The target was dynein axonemal light chain 4 from pig (Sus scrofa): MGETEGKKDEADYKRLQTFPLVRHSDMPEEMRVETMELCVTACEKFSNNNESAAKMIKETMDKKFGSSWHVVIGEGFGFEITHEVKNLLYLYFGGTLAVCVWKCS

The starting binder was a nanobody of 118 residues: QLQLVESGGGLVQAGGSLRLSCTASGSAYFMGWFRQGPGKEREFVASILVSSGRTYYADSVKGRFTISRDNAKNTLYLQMNSLKSEDTAVYYCAADQKGDFSGEFDHWGKGTRVTVSS

Computed backbone of the complex, before any changes:
């Protein structure tokens, strides 16, 4: 990676640390906004307990959009999932915390 | 096409205050202020998520600047207090009208100049 990539990484780091960023989503516009807001709210409420945050997100999504939703929250691991079309949101919260929310029956 | 027009820039003494305004011709999901100082890259200042009113600030302005929005006037504000010479910049209003939240804002104003004299 060149020096230009280092500058981009620094700018990306500042953005990631400042406000939540959606990395990927195929959700419809209104659903994407609602889901992003829920994720941010859950992570702020349960800042020291990713399992509780994930539970809040899953339960709310199940009620609002039908079951079954799945949530992964964490850092420093890889994952691969299959999801129903238009039912995926993947975001960063607080710079380093990955939150992935998807529906799969 | 969304239009963003900034106003309120000017010359102010260090320690002083200014309020910037940005009038939008339409709605957006995410709005914010960026600035570009002399010889510097454009940097994030503050943003607001229009649906919830949730706000975000760069560390350099936290506690001194306040972003807000008047929904009736479709106007975004930046209240800047305790201004420092480092705050000298052209301030840009920006909007994410697509709602993709990628951090890449898709509409920008032409900017308003703020000069803070010591």

The site combined a target helix spanning E29 to E44 with the loop residues T18 to P20 and the adjoining strand. Acidic side chains lay there beside nonpolar ones such as F19, V33, M36 and V40. Residues are numbered sequentially along each chain, not by an antibody scheme.

All structures and binding outcomes here were computed, and none was measured in an assay. Each round made one or more swaps in the best binder so far, called the reference.

Round 1 tried R54H, and predicted binding stayed about where it was. The arginine had rested against target V40, hydrogen-bonded to T41 and formed a salt bridge with E44. Histidine reached the same residues, with a hydrogen bond replacing the salt bridge, which suggested that a full positive charge was dispensable here. The starting design remained the reference.

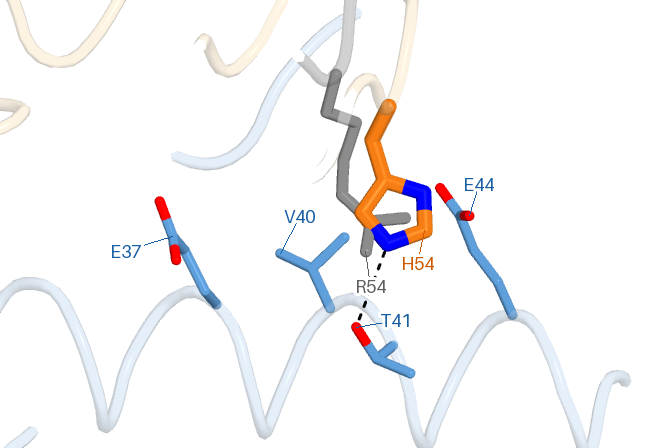
R54H is shown with the old side chain in gray, the new one in orange, and target E37, V40, T41 and E44 in blue. Only one of the repeated predictions is pictured each time, with dashes for its possible hydrogen bonds; the description keeps to bonds found in a majority of the models.

Round 2 combined Y29R, S52N and S102F, which the model suggested greatly hindered recognition. Binder Y29 had lain against target E29 and V33 and hydrogen-bonded to E29, while S52 had only grazed target E37, and S102 target L21 and V22. The variant could not be placed reliably, so no single swap could be blamed, and all were dropped.

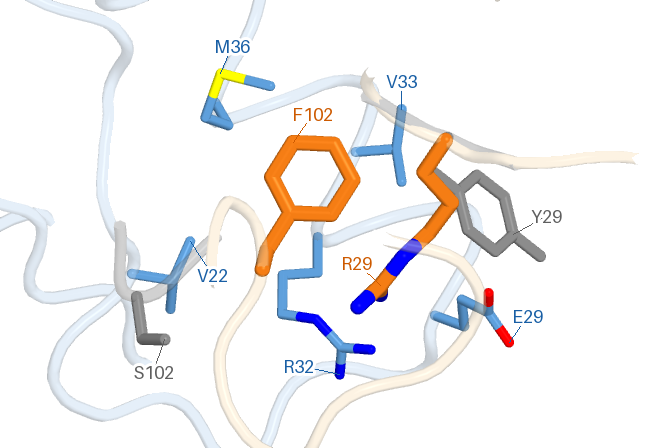
S102F and Y29R are shown near target V22, E29, R32, V33 and M36, with the old binder laid onto the new pose.

Round 3 brought L49F, S51R and S102N, and predicted engagement of the target intensified. Where L49 had met only target M36, the phenylalanine ring also covered P20 and E37. Binder position 51 traded a hydrogen bond to target E37 for a salt bridge with E30, and binder D100 gained one with target R32. N102 stayed as peripheral as the serine. Broader packing and a positive charge facing the acidic helix were both plausible contributors, and this variant became the reference.

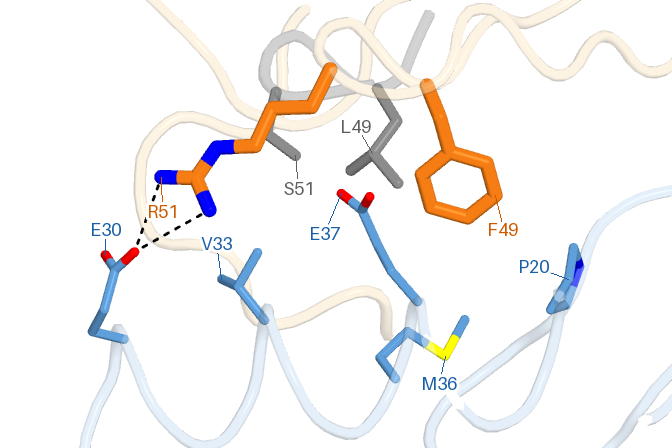
L49F and S51R are shown with target P20, E30, V33, M36 and E37.

In round 4, the binder with R54L and D100L was expected to bind more avidly than the reference. L54 kept the contact with target V40 but gave up the polar bonds to T41 and E44. L100 lost the aspartate's salt bridge with target R32 and merely brushed that residue and V22. The contacts did not explain the gain, although exposed salt bridges often repay little of the cost of shedding water. Both swaps were carried forward.

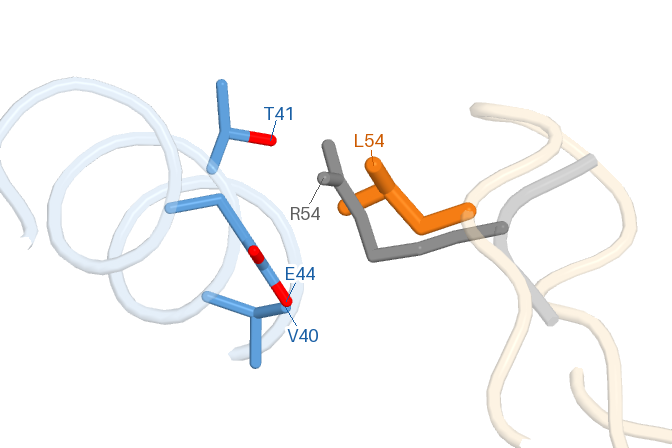
R54L is shown beside target V40, T41 and E44.

Round 5's variant, with F30Y, Y56L and E104Q, was predicted to bind about as tightly as the reference. Binder position 30 loosened its hold on target F19, and Q104 came just within reach of target E10. Y56 had leaned on target F19 and P20 and hydrogen-bonded to E44, whereas leucine settled among P20, V40, E44 and F93. Gains and losses may have cancelled, and the reference stood.

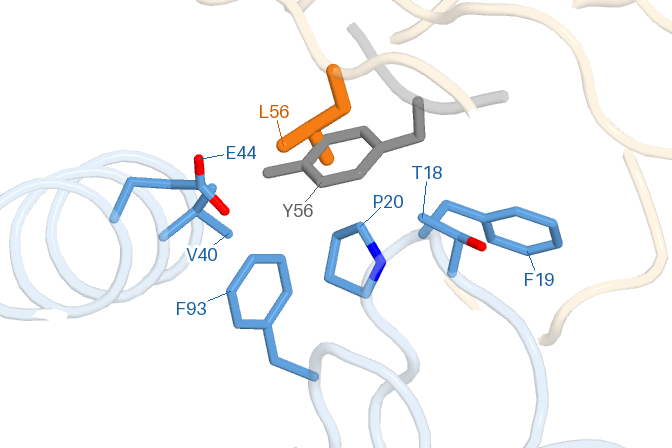
Y56L is shown among target T18, F19, P20, V40, E44 and F93.

When it came to K98R in round 6, predicted binding probably got worse. Both residues made a backbone hydrogen bond to target R32. Elsewhere, binder Y56 gained contact with target F93, while binder E104 drew near the like-charged target E10. Repulsion there was at most a tentative explanation, and the lysine stayed.

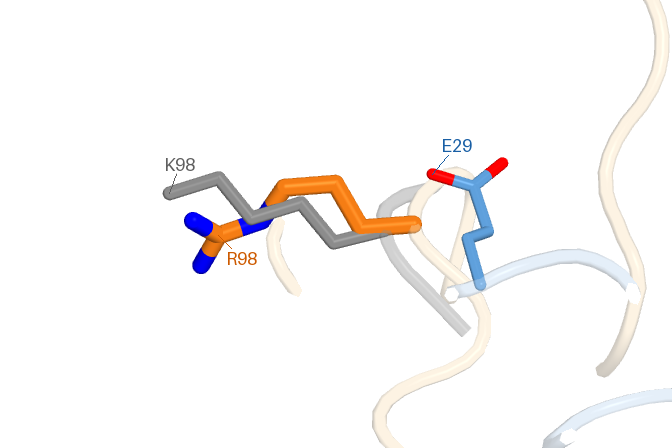
K98R is shown next to target E29.

For round 7, the model suggested that F49L, R51S and L100D together severely hindered recognition. All were returns to starting residues. Leucine still met target M36 and E37 but fell short of P20 and V40, both of which the reference's ring covered. Serine exchanged the salt bridge with target E30 for a hydrogen bond to E37, and D100 made only glancing contact. Lost packing and lost charge pairing seemed the likeliest causes, and the variant was discarded.

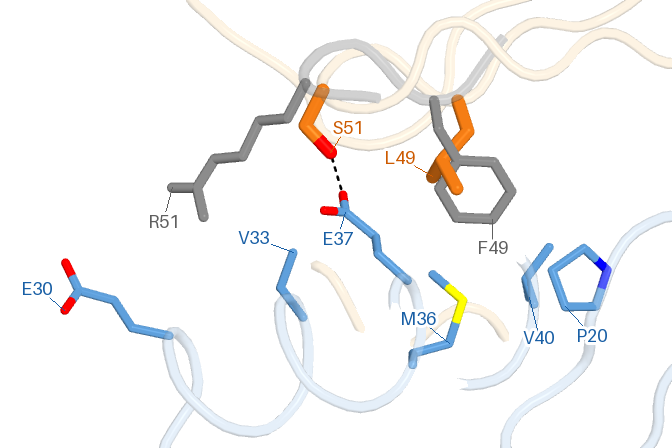
F49L and R51S are shown with target P20, E30, V33, M36, E37 and V40.

Round 8 made R51S alone, and modelled engagement waned. The salt bridge with target E30 disappeared, and the short serine scarcely reached E37. Binder Y56 also lost its hydrogen bond to target E44, and binder F105 its contact with target F19. This isolated the value of R51, which was kept. Because the decline was smaller than in round 7, F49L, L100D or both had probably added to that loss.

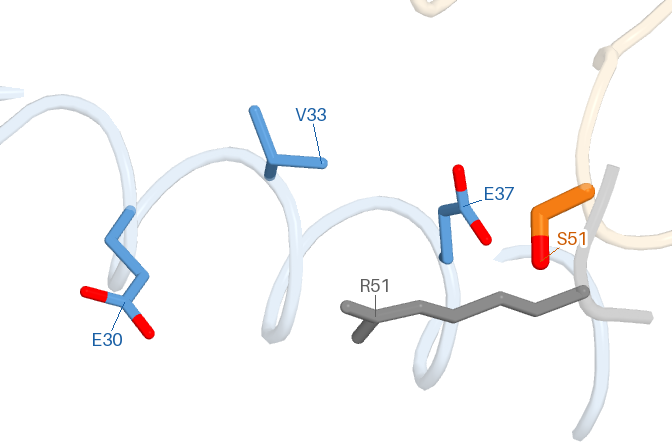
R51S is shown facing target E30, V33 and E37.

In round 9, the binder with F49I, L54R and N102S was expected to bind far less avidly than the reference. Of the ring's target partners P20, M36, E37 and V40, isoleucine retained only E37. R54 recovered its bonds to target T41 and E44, and S102 remained marginal. A short, branched side chain seemed unable to span the patch that phenylalanine had covered, though the swaps were not separated. None was kept.

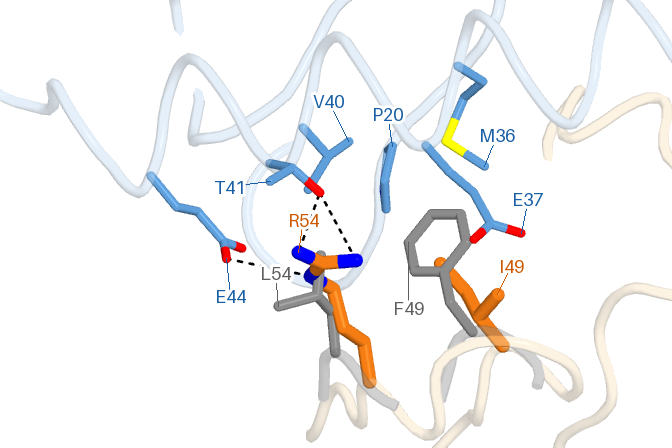
L54R and F49I are shown with target P20, M36, E37, V40, T41 and E44.

Round 10's variant, with A28S, R51S and L54R, was predicted to bind less tightly than the reference. Binder position 28 made no lasting contact in either form. The salt bridge from position 51 to target E30 was lost again, while R54 formed one with target E44. The result resembled that of R51S alone, suggesting that an arginine at 54 could not stand in for one at 51. The reference was unchanged.

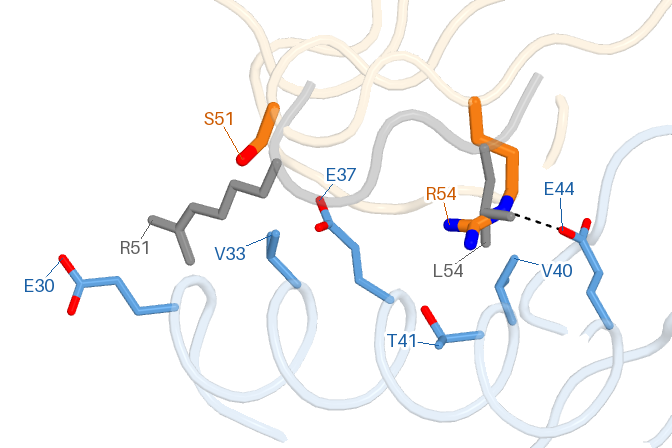
L54R and R51S are shown along target E30, V33, E37, V40, T41 and E44.

With G99E in round 11, predicted binding got much worse. The glycine had made a backbone hydrogen bond to target R32, and the variant had no trustworthy placement. Glycine allows a close approach and unusual backbone angles, so a side chain may have crowded or distorted this loop. A negative charge near target E29 could also have hurt. G99 was retained.

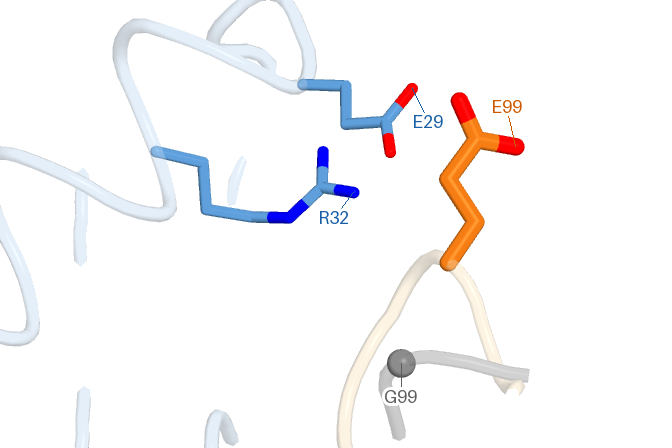
G99E is shown near target E29 and R32, with the old binder laid onto the new pose.

Round 12 introduced F49W, Y56K and F101W, which the model suggested sharply impaired recognition. Binder F101 had paired its backbone with that of target V22 and nestled its ring against V22, V33 and M36. Binder F49 and Y56 had each linked the target's loop to its helix. The new pose was too uncertain to interpret, leaving oversized tryptophans and the loss of the tyrosine ring as possible causes. All three swaps were dropped.

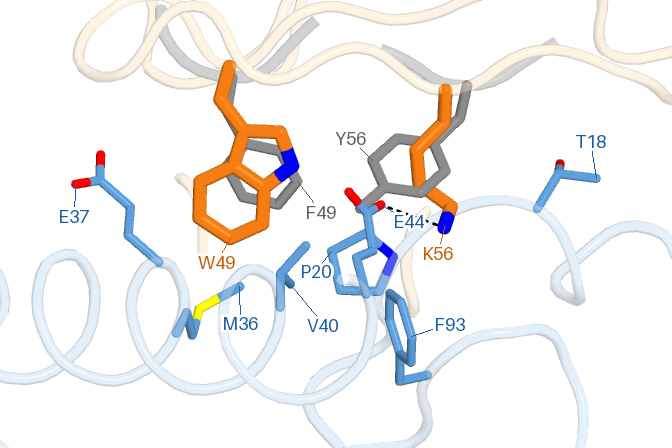
Y56K and F49W are shown with target T18, P20, M36, E37, V40, E44 and F93.

Round 13 joined F30W, K98N and F101Y, and computed engagement fell steeply. W30 met target F19 and L21, N98 kept the backbone bond to target R32, and Y101 added a hydrogen bond to target E37. However, binder F49 lost contact with target P20 and E37, and binder F105 with target F19. The swaps may have disturbed neighbouring packing despite their own good contacts, and they were not adopted.

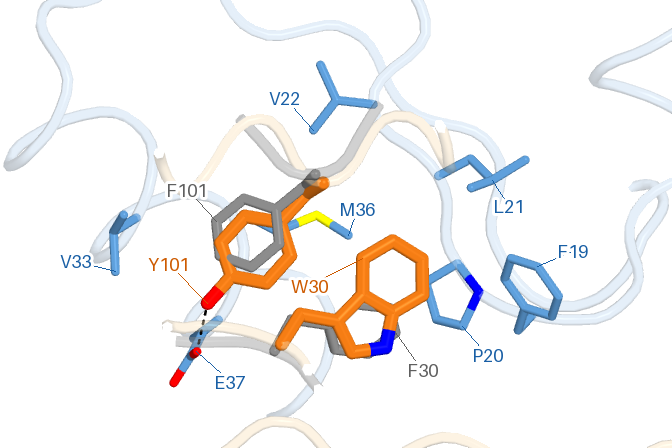
F101Y and F30W are shown with target F19, P20, L21, V22, V33, M36 and E37.

In round 14, the binder with F101Y alone was expected to bind about as avidly as the reference. Tyrosine preserved the backbone pairing with target V22 and the ring contacts with V22, V33 and M36. The hydroxyl thus appeared tolerated, which pointed to F30W, K98N or the combination as the trouble in round 13. The reference kept its phenylalanine.

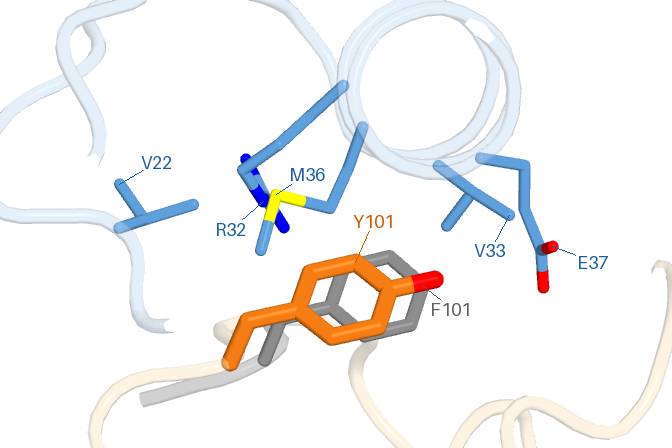
F101Y is shown among target V22, R32, V33, M36 and E37.

Round 15's L54W variant was predicted to bind more tightly than the reference. Leucine had touched only target V40, whereas tryptophan lay across V40, T41 and E44 and hydrogen-bonded to T41. An indole offers a broad, uncharged face together with a hydrogen-bond donor, which probably suited this partly polar stretch of helix. The variant became the reference.

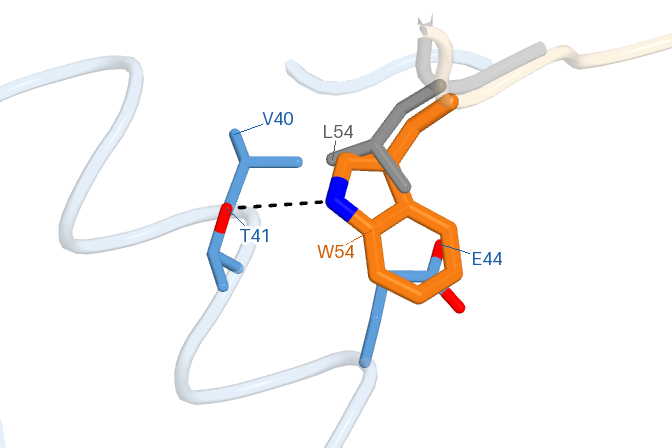
L54W is shown against target V40, T41 and E44.

With Y29H, F30A and F101H in round 16, predicted binding became far worse. Binder Y29 had hydrogen-bonded to target E29 and E30, F30 had rested on target F19, and F101 had covered target V22, V33 and M36. No dependable pose emerged. Making all three smaller or more polar may have removed too much nonpolar surface, and the variant was set aside.

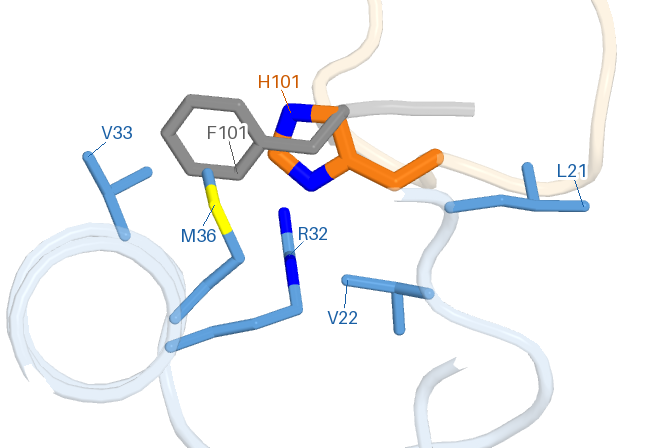
F101H is shown with target L21, V22, R32, V33 and M36.

Round 17 combined S52R, Q97Y and G99W, which the model suggested badly hindered recognition. Binder S52 had hydrogen-bonded to target E37, Q97 had skimmed target E29, and G99 had supplied its backbone bond to target R32. The model could not settle on how this variant sat. Crowding at position 99 would agree with round 11, although the other swaps could have contributed. The reference held.

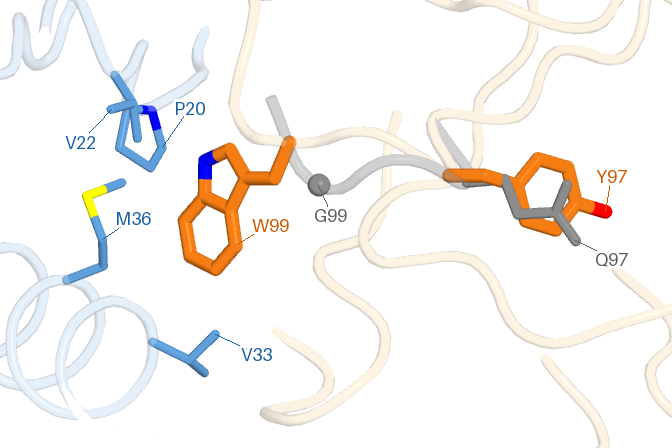
G99W and Q97Y are shown near target P20, V22, V33 and M36, with the old binder laid onto the new pose.

The best design came from round 15, carried L49F, S51R, R54W, D100L and S102N, and was predicted, with a confidently modelled interface, to bind far better than the start: QLQLVESGGGLVQAGGSLRLSCTASGSAYFMGWFRQGPGKEREFVASIFVRSGWTYYADSVKGRFTISRDNAKNTLYLQMNSLKSEDTAVYYCAADQKGLFNGEFDHWGKGTRVTVSS

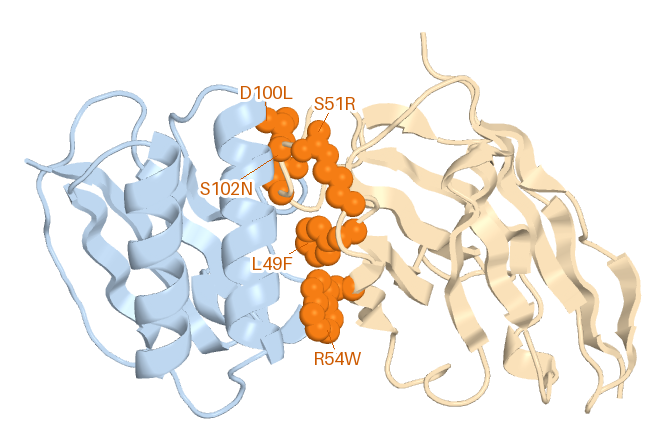
The final complex is shown with the target in pale blue, the binder in pale orange, and the side chains that differ from the start as orange spheres.

Overall, the predictions favored a binder that spread aromatic rings over the target's helix and neighbouring loop. They preferred tryptophan at 54 for target V40, T41 and E44 and, judging from combined swaps, phenylalanine at 49 for target P20, M36, E37 and V40. Binder position 101 accepted phenylalanine or tyrosine, with its backbone paired to target V22. Binder Y29 met the start of the helix, while F30, F44, Y56 and F105 gathered around target F19. Positive charge was favored at binder position 51, opposite target E30, but was unnecessary at 54. The separate worth of L100 and N102 remained unknown.

The predictions argued against replacing binder G99 with a charged or bulky residue and against shortening R51 to serine. They also disfavored combinations that put leucine, isoleucine or tryptophan in place of F49, or that changed several of the interface's aromatic residues to smaller or more polar ones while including F101.